# Designing an antibody Fv against a fibrinogen C-terminal domain-containing protein

Our target is a fibrinogen C-terminal domain-containing protein from a viral metagenome, possibly just one domain of it.

Target sequence: MSRGAGRGNVIIDSLPDNKYKVSDVDNAGDPEYCGFLHASGGWYIIEITGGTEYRYAKGDADYATNWTGRAELSYGYYSETF

Starting Fv, numbered sequentially along each chain: VH: EVQLQESGPSLVKPSQTLSLTCSVTGDSISDYGWSWIRKFPGNKLEYMGYIDPNGKTNYHPSLKSRISITRDTSKNQYYLQLNSVTTEDTATYYCARKSGEYWGQGTSVTVSS VL: DIVLTQSPATLSVTPGDSVSLSCRASQSVGLYLHWYQQKSHESPRLLIKYAKTLESGIPSRFSGSGSGTDFTLSINSVETEDFGMYFCQQTDSNPYTFGGGTKLEIK

Predicted complex (target, then binder):
């Protein structure tokens, strides 16, 4: 979709809700975990170690079970996971 | 309380497949990650691989062509298969939770003619 | 493979001494370094996870420090039950690897 201003205008747009939304956060210890869920049931979880090291796990279904097991998922760098 | 127990043969002939079972009590295996680790004569530890809660497996690259880790959630068990063994596969084999929090007692496997 | 080099190979001490065990990685593992204890005829026991975090149920005389390539396990005032083997493990990259171990023994 092209960007538009006004009209011009060149146009358009957007962008939607195909994004993942935050579903759960565990920040009580180290590592910390943030879970993200897409409307399709796809998900990813971020493992944050020492407040500075980020690793990712993703899946297509069963978010609740995998959130329970978040500390033991197969985490990798962003480019290795997506 | 979570307990893990390895079972399987203690003696395997070269070129055969080593098959081990880890029986888990106290937690559902589908909620966690599960590993196989072995300790060679001479006290060297090798991390063979794991299966995570999502069912994804990760294997030591040197074993990838002959290792398989699987699970059966209805039996609360997970398994190691190691094909085409040689005497170099002689070791004590441990099952463990991926976090390292719980380990089985280990089972000694000798590969010999 | 990331090689973890532990030193010293053997450390002889009297109960009550404080000691430090070293683990050095051949490349950075960030904070993805863990410490295990293994006594004779027992399975490994997790002591420290993610370089610095004490595992639940482990006495506070154990502590971990370091990041990247240089890591230390410290035991403040060694007790008789602390003698045995100590291993470091990295989980930053596949294959996960263990160090060769340090034997802590009574002098």
């Amino acid at each position: 979709m092209s960007r538009g201003a006004g009209r011009g205008n060149v146009i358009i747009d957007s962008l939607p809700d195909n994004k993942y939304k935050v579903s759960d956060v565990d920040n009580a210890g180290d590592p910390e975990y943030c879970g993200f869920l897409h409307a399709s049931g796809g998900w990813y979880i971020i493992e944050i170690t020492g407040g500075t090291e980020y690793r990712y796990a993703k899946g297509d279904a069963d978010y609740a079970t995998n959130w329970t097991g978040r500390a033991e998922l197969s985490y990798g760098y962003y480019s290795e996971t997506f | 309380e979570v307990q893990l127990q390895e079972s399987g043969p203690s003696l395997v002939k070269p070129s055969q497949t080593l098959s081990l079972t880890c029986s888990v009590t106290g937690d559902s295996i589908s909620d966690y990650g599960w590993s196989w680790i072995r300790k060679f004569p001479g006290n060297k530890l090798e991390y063979m691989g794991y299966i995570d809660p999502n069912g994804k497996t990760n294997y030591h690259p040197s074993l990838k062509s002959r290792i398989s880790i699987t699970r059966d959630t209805s039996k609360n068990q997970y398994y190691l298969q190691l094909n085409s063994v040689t005497t170099e596969d002689t070791a004590t084999y441990y099952c463990a939770r991926k976090s390292g929090e719980y380990w089985g007692q280990g089972t000694s496997v000798t590969v010999s003619s | 493979d990331i090689v973890l080099t532990q030193s010293p190979a053997t450390l002889s001490v009297t109960p009550g001494d404080s000691v430090s065990l070293s683990c050095r990685a051949s490349q950075s593992v960030g904070l993805y370094l863990h410490w295990y204890q293994q006594k004779s005829h027992e399975s490994p026991r997790l002591l420290i996870k993610y370089a610095k975090t004490l595992e639940s149920g482990i006495p506070s005389r154990f502590s971990g420090s370091g990041s990247g390539t240089d890591f230390t396990l410290s035991i403040n005032s060694v007790e008789t039950e602390d003698f045995g083997m100590y291993f470091c493990q990295q989980t930053d990259s596949n294959p996960y690897t263990f160090g060769g171990g340090t034997k802590l023994e009574i002098k």

Every structure and outcome here comes from computational prediction, and none is a laboratory measurement.

## The VL aromatics and the VH loops

Trial 1 combines VL Y32L and VL Y50L. VL Tyr32 hydrogen-bonds to target Glu47 and Thr49 and rests against Arg55, while VL Tyr50 lies on target Pro31 and Thr49. Together, the mutations yield a much looser predicted binder, with no reliable placement on the target. Leucine probably cannot replace a broad, flat ring in at least one of these spots.

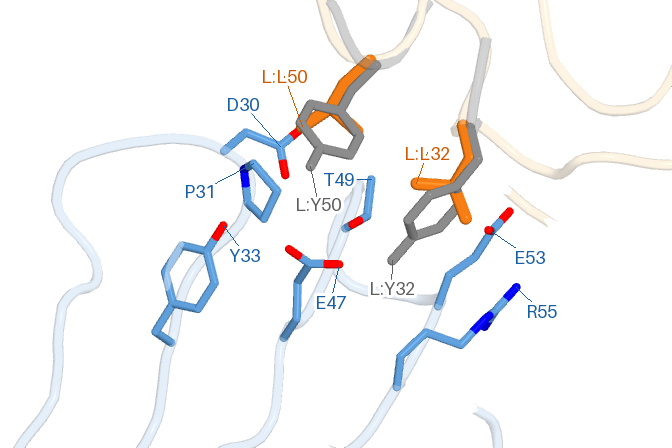
VL Y32L and Y50L, overlaid on the earlier pose near target Pro31, Glu47, Thr49 and Arg55, with old side chains gray, new ones orange and target residues blue. Only one of the repeated predictions is pictured each time, with dashes for its possible hydrogen bonds; the text counts only contacts that most of the models share.

Trial 2 brings VH P53F, VL T91D and VL N94D. Only VH Pro53 has steady contacts, with target Gly69, Glu72 and Leu73. Relative to the working design, still our starting Fv, the modelled association weakens. The phenylalanine also reaches target Thr65 and Asn66, but VH Asp31, Tyr50 and Asp52 lose packing, so its bulk may displace its neighbours.

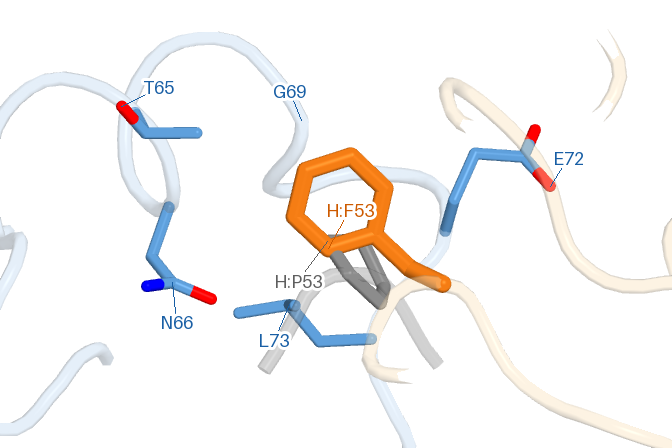
VH P53F with target Thr65, Asn66, Gly69, Glu72 and Leu73.

Trial 3 pairs VH R97S with VL Y32M, replacing the arginine against target Glu72 and the tyrosine over Glu47, Thr49 and Arg55. The pair is predicted to be highly detrimental to binding. No dependable complex emerges. Either the lost positive charge or the lost ring could be responsible.

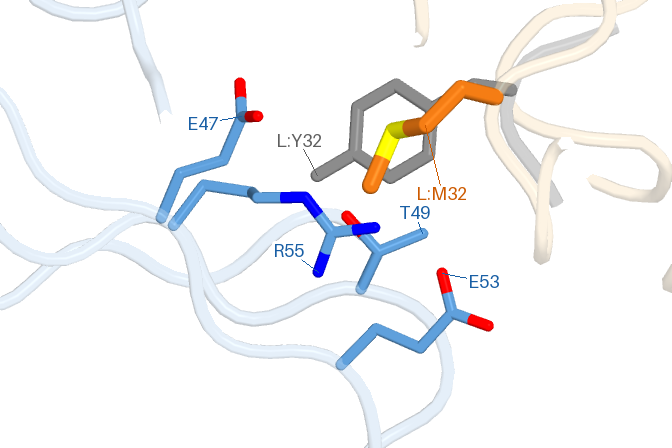
VL Y32M with target Glu47, Thr49, Glu53 and Arg55.

Trial 4 combines VH P53F, VH K56D and VL E55V. The proline sits on the target's Gly69–Leu73 helical turn, the lysine grazes target Lys58 and Ser74, and the glutamate has no steady partner. The computed interaction loses a great deal of strength. The phenylalanine again reaches target Thr65 and Asn66, and the same neighbours lose packing, which suggests crowding. The other new residues make no steady contact, so the larger drop is hard to explain.

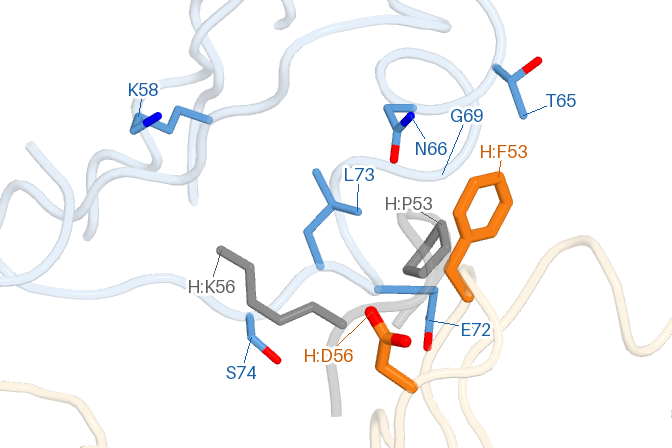
VH P53F and K56D with target Lys58, Thr65, Asn66, Gly69, Leu73 and Ser74.

## Around target Glu72 and Ser74

Trial 5 introduces VH D52P and VH R97F. VH Asp52 touches target Leu73 and hydrogen-bonds to Ser74, and VH Arg97 leans on target Glu72. Predicted affinity falls sharply, and the Fv finds no clear position. The likely cost is swapping polar side chains for nonpolar ones against a polar patch.

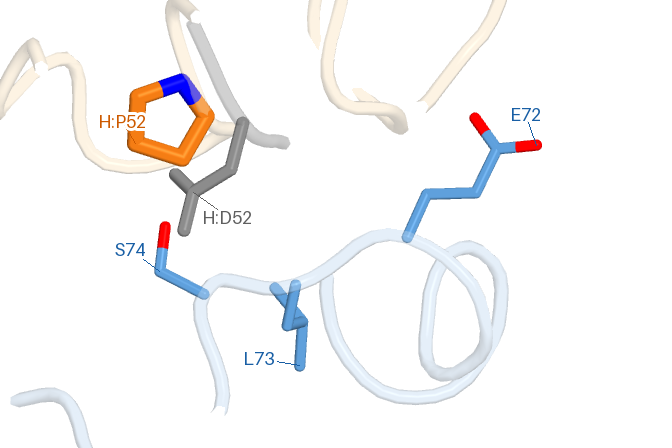
VH D52P, overlaid on the earlier pose, with target Glu72, Leu73 and Ser74.

Trial 6 takes VH Y32W, at a residue resting on target Glu72, and VH D52N, at the partner of target Ser74. These yield a far looser binder in the prediction, without a trustworthy structure. Tryptophan may be too large, or the Ser74 backbone may prefer a charged carboxylate to an amide.

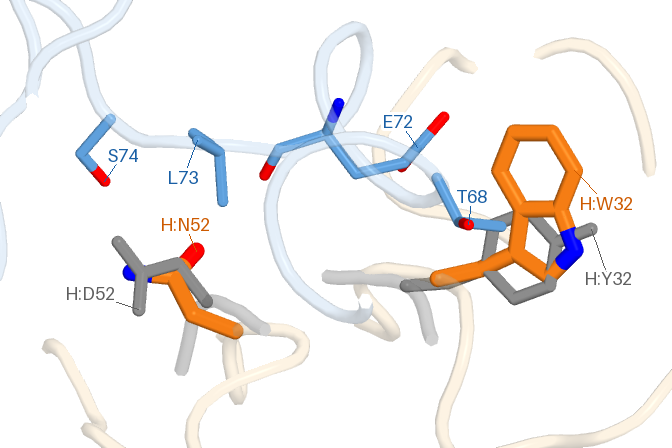
VH D52N and Y32W with target Thr68, Glu72, Leu73 and Ser74.

Trial 7 combines VH Y32F and VH S99T. Both original residues touch target Glu72, the serine with a hydrogen bond. The modelled association is essentially unaltered, and we keep the working design. Phenylalanine still meets Glu72, and threonine keeps the bond and reaches target Ala71, while VH Asn54 slips off target Trp43. The Tyr32 hydroxyl in VH looks dispensable.

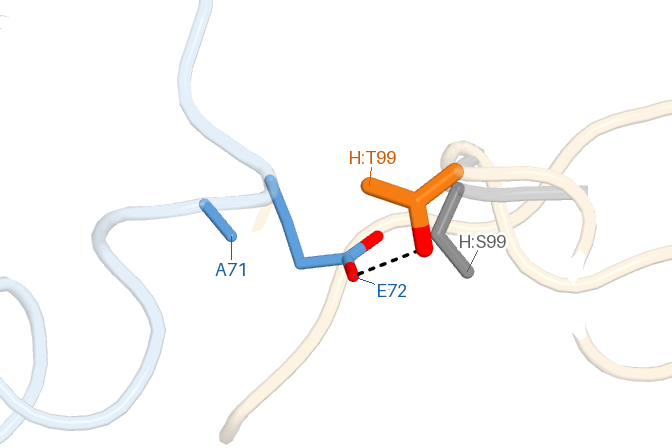
VH S99T with target Ala71 and Glu72.

Trial 8 pairs VH G33R with VL D92E. The glycine's backbone bonds to target Glu72, and the aspartate forms a salt bridge with target Arg55. We get a prediction of severe harm to binding, and no settled pose. Arginine may not fit where glycine sits, or the longer acid may misalign the bridge.

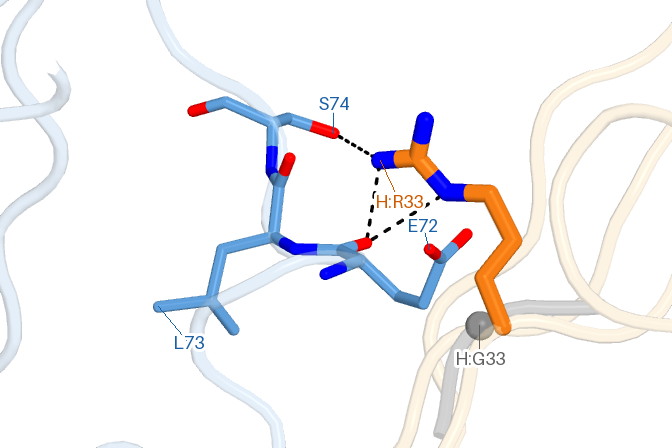
VH G33R with target Glu72, Leu73 and Ser74.

## CDR-L1 and the VH contact surface

Trial 9 brings VH P53N, VL L31S and VL Y32F. The proline meets the target helix, the leucine covers target Thr49 and Glu53, and the tyrosine bonds to Glu47 and Thr49. The predicted interaction loses much of its strength, and the placement becomes uncertain. Reduced nonpolar packing and the missing hydroxyl are plausible causes that we cannot separate.

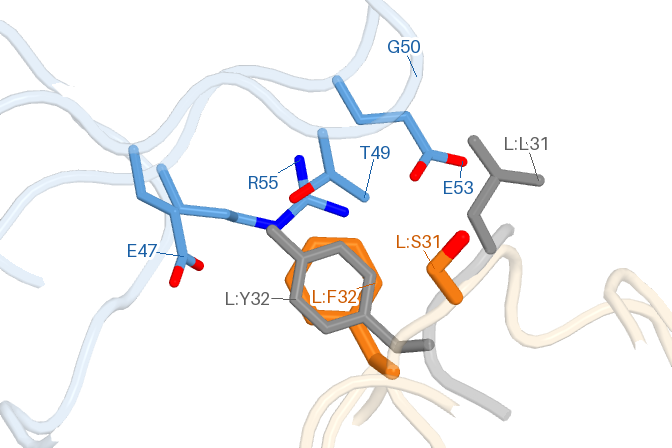
VL Y32F and L31S with target Glu47, Thr49, Glu53 and Arg55.

Trial 10 combines VH N58D and VL G30Y. The asparagine has no steady contact, and the glycine only brushes target Glu53. Predicted affinity rises, and both mutations enter the working design. VL Tyr30 lies against Glu53 and bonds to target Tyr77, plausibly filling unused space, while VH Asp58 stays unpartnered. VH Arg97 gains a salt bridge to target Glu72, and VH Lys56 settles on Ser74. VL Tyr32 gives up its hydrogen bonds, so those seem less important than its ring.

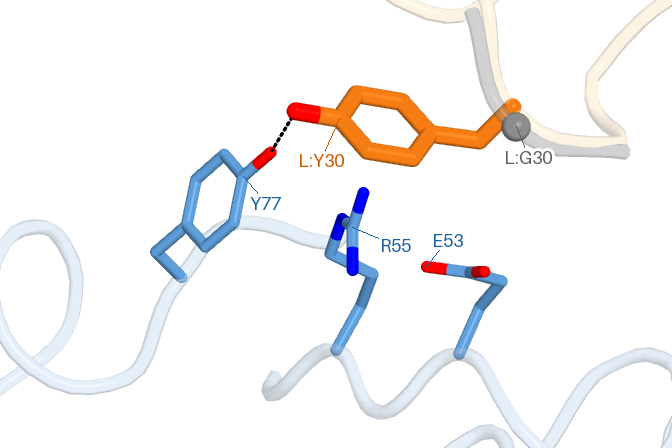
VL G30Y with target Glu53, Arg55 and Tyr77.

Trial 11 makes VH Y32N, Y50S and K98R. VH Tyr32 touches target Glu72, VH Tyr50 bonds to Ser74, and VH Lys98 meets Glu72 and the Leu73 backbone. The set yields a tighter predicted binder, and we carry all three forward. VH Asn32 still touches Glu72, while VH Ser50 makes no steady contact. VH Arg98 hydrogen-bonds along target Glu72, Leu73 and Ser74, and VH Asp58 now bonds to Ser74 too. The smaller serine may make room for this network, although no single mutation can take the credit.

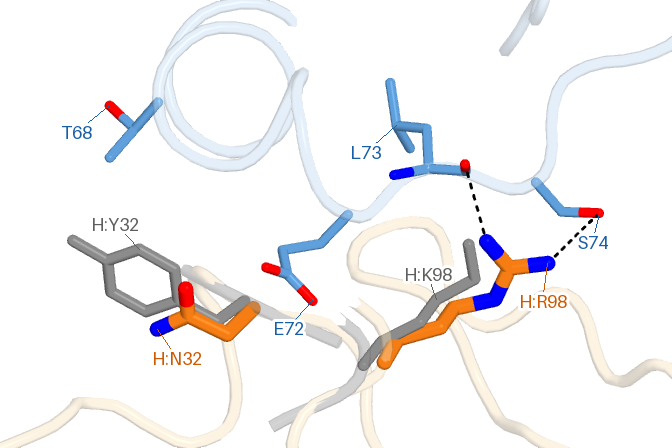
VH K98R and Y32N with target Thr68, Glu72, Leu73 and Ser74.

Trial 12 combines VH D31N, VH N54Y and VL L31K. The aspartate touches target Thr68, the asparagine lies against Trp43 and Asn66 and bonds to the Lys58 backbone, and the leucine covers Thr49 and Glu53. The computed association weakens greatly. VH Tyr54 trades the Lys58 bond for one to the target Asp60 backbone, VH Asn31 only skims the helix, and VL Lys31 and Tyr32 both leave Glu53. Small losses across both chains may add up.

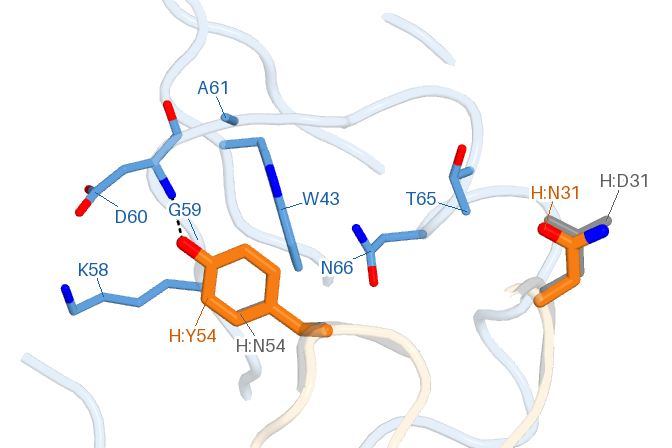
VH N54Y and D31N with target Trp43, Lys58, Gly59, Asp60 and Asn66.

Trial 13 pairs VH D31N, beside target Thr68, with VH D52Y, at the residue bonded to the Ser74 backbone. This is predicted to be strongly detrimental to binding. VH Asn31 keeps its contact, but VH Tyr52 meets target Leu73 and Ser74 without the hydrogen bond. VH Pro53 and Asn54 also lose contacts, suggesting that the small acid helps seat the whole loop.

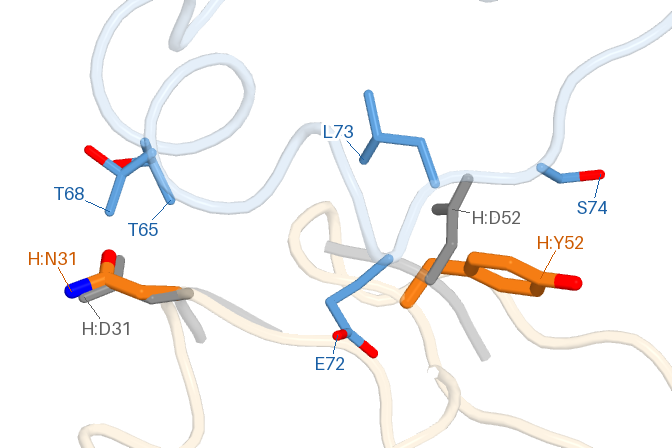
VH D52Y and D31N with target Thr68, Glu72, Leu73 and Ser74.

Trial 14 makes VL L31I and Y32P. Both original residues cover target Thr49 and Glu53, and the tyrosine also meets Arg55. The modelled interaction loses strength dramatically, leaving no credible arrangement. Proline removes the aromatic ring and may bend the loop, and isoleucine's branching could add strain.

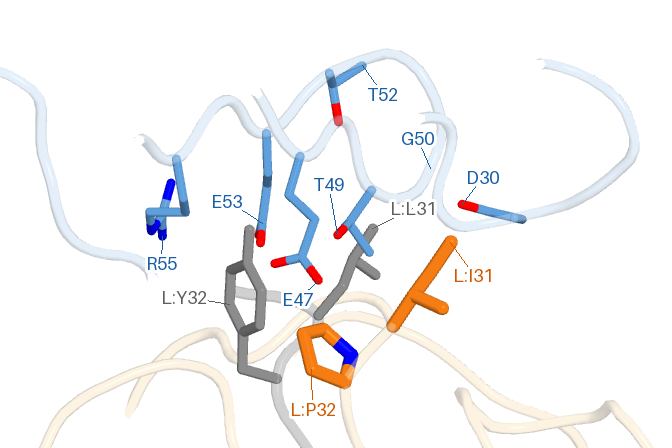
VL L31I and Y32P with target Thr49, Glu53 and Arg55.

## Charged residues and their neighbours

Trial 15 combines VH D52L, VH R97Y and VL D92Q. The original residues bond to target Ser74, Glu72 and Arg55 respectively, the latter two through salt bridges. Expected affinity drops steeply, with no convincing complex. All three replacements are uncharged, which probably strips away key polar anchors.

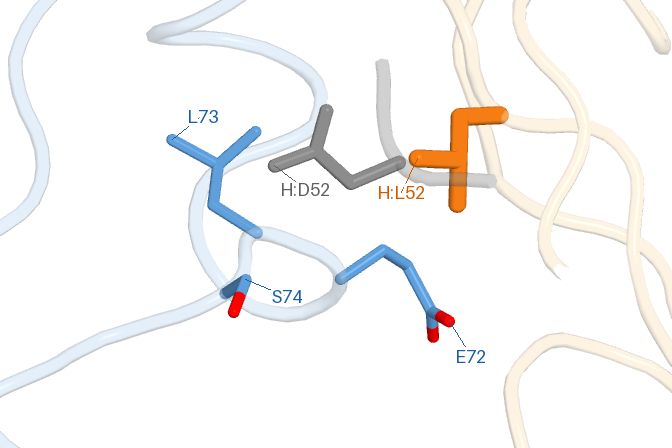
VH D52L with target Glu72, Leu73 and Ser74.

Trial 16 pairs VH D31E with VH K56P, at residues resting on target Thr68 and Ser74 respectively. The result is a much looser predicted binder. VH Glu31 keeps Thr68 and makes a backbone bond to target Gly69, but VH Pro56 has no steady contact. VH Pro53 leaves Gly69 and Glu72, and VH Asn54 shifts from target Trp43 toward Asp62, so the new proline may distort CDR-H2.

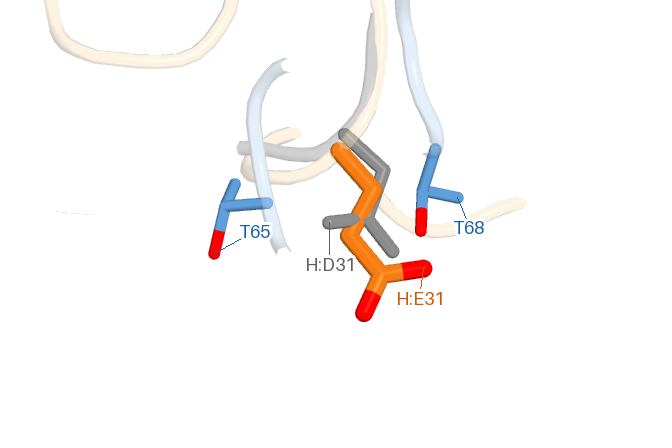
VH D31E with target Thr65 and Thr68.

Trial 17 introduces VH T57I and VH E101D, where neither original residue steadily touches the target. The modelled association strengthens, and both join the working design. VH Ile57 makes no steady contact, and VH Asp101 sits near the like-charged target Glu72. VH Lys56 gains a bond to the Ser74 backbone, perhaps through a change in loop shape, but the contacts do not fully explain the gain.

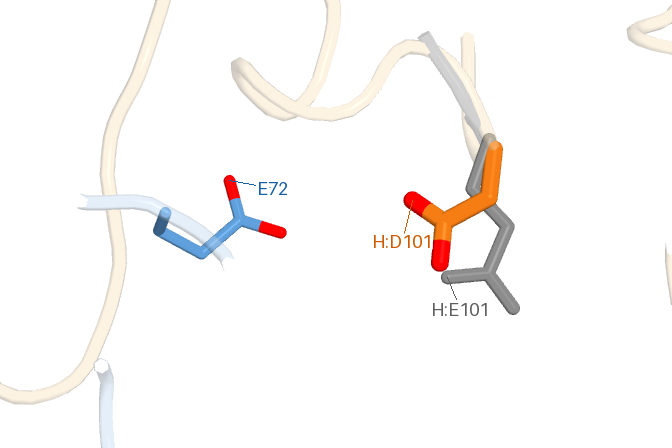
VH E101D with target Glu72.

Trial 18 combines VH D52N, P53M and D101E. VH Asp52 bonds to target Ser74, VH Pro53 sits on the helix, and VH Asp101 lies near Glu72. The set is predicted to be very damaging to binding, and no reliable pose remains. Position 101 merely reverts to a residue that earlier allowed a clear pose, so suspicion falls mainly on CDR-H2.

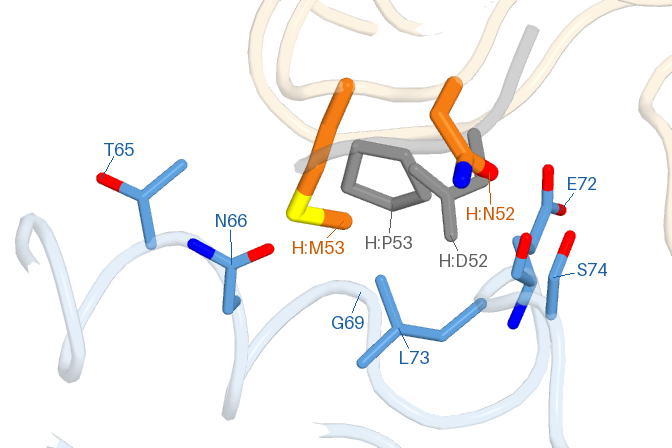
VH P53M and D52N with target Asn66, Gly69, Glu72, Leu73 and Ser74.

## The interface as a whole

The best design comes from trial 17, with a confidently modelled interface and far stronger predicted binding than the start. It carries VH Y32N, Y50S, T57I, N58D, K98R and E101D, plus VL G30Y.

Final sequence: VH: EVQLQESGPSLVKPSQTLSLTCSVTGDSISDNGWSWIRKFPGNKLEYMGSIDPNGKIDYHPSLKSRISITRDTSKNQYYLQLNSVTTEDTATYYCARRSGDYWGQGTSVTVSS VL: DIVLTQSPATLSVTPGDSVSLSCRASQSVYLYLHWYQQKSHESPRLLIKYAKTLESGIPSRFSGSGSGTDFTLSINSVETEDFGMYFCQQTDSNPYTFGGGTKLEIK

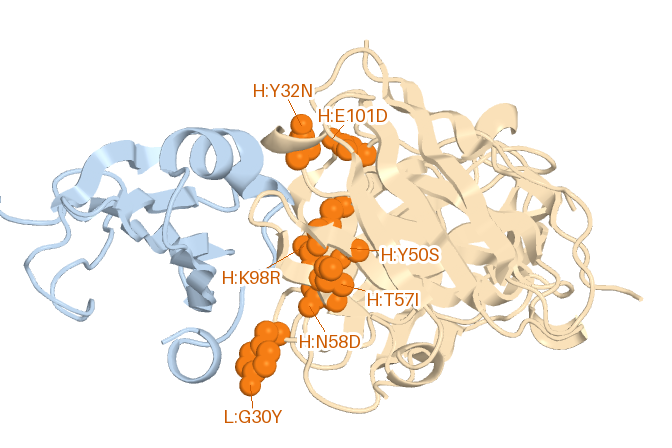
The final complex, with the target pale blue, the binder pale orange and side chains that differ from the start as orange spheres.

So what does this target want? The predictions favor a polar network around target Glu72, Leu73 and Ser74. Arginines at VH 97 and 98 supply a salt bridge and hydrogen bonds, and a small hydroxyl side chain at VH 99 bonds to Glu72. VH Asp52, Lys56 and Asp58 surround Ser74. Compact VH Pro53 fits the target helix, while VH Asn54 reaches Trp43, Lys58 and Asn66.

On the VL side, the predictions favor broad packing by Tyr30, Leu31, Tyr32 and Tyr50 across target Pro31, Thr49, Glu53 and Arg55, with VL Asp92 countering the charge of Arg55.

They argue against replacing VH Asp52, Pro53, Arg97 or VL Tyr32, since every variant doing so fares worse. New prolines in the contact loops and bulky residues in CDR-H2 also look risky, whereas VH 32 and 50 can accept smaller polar residues. Because the mutations always come in groups, each single-position preference remains an inference.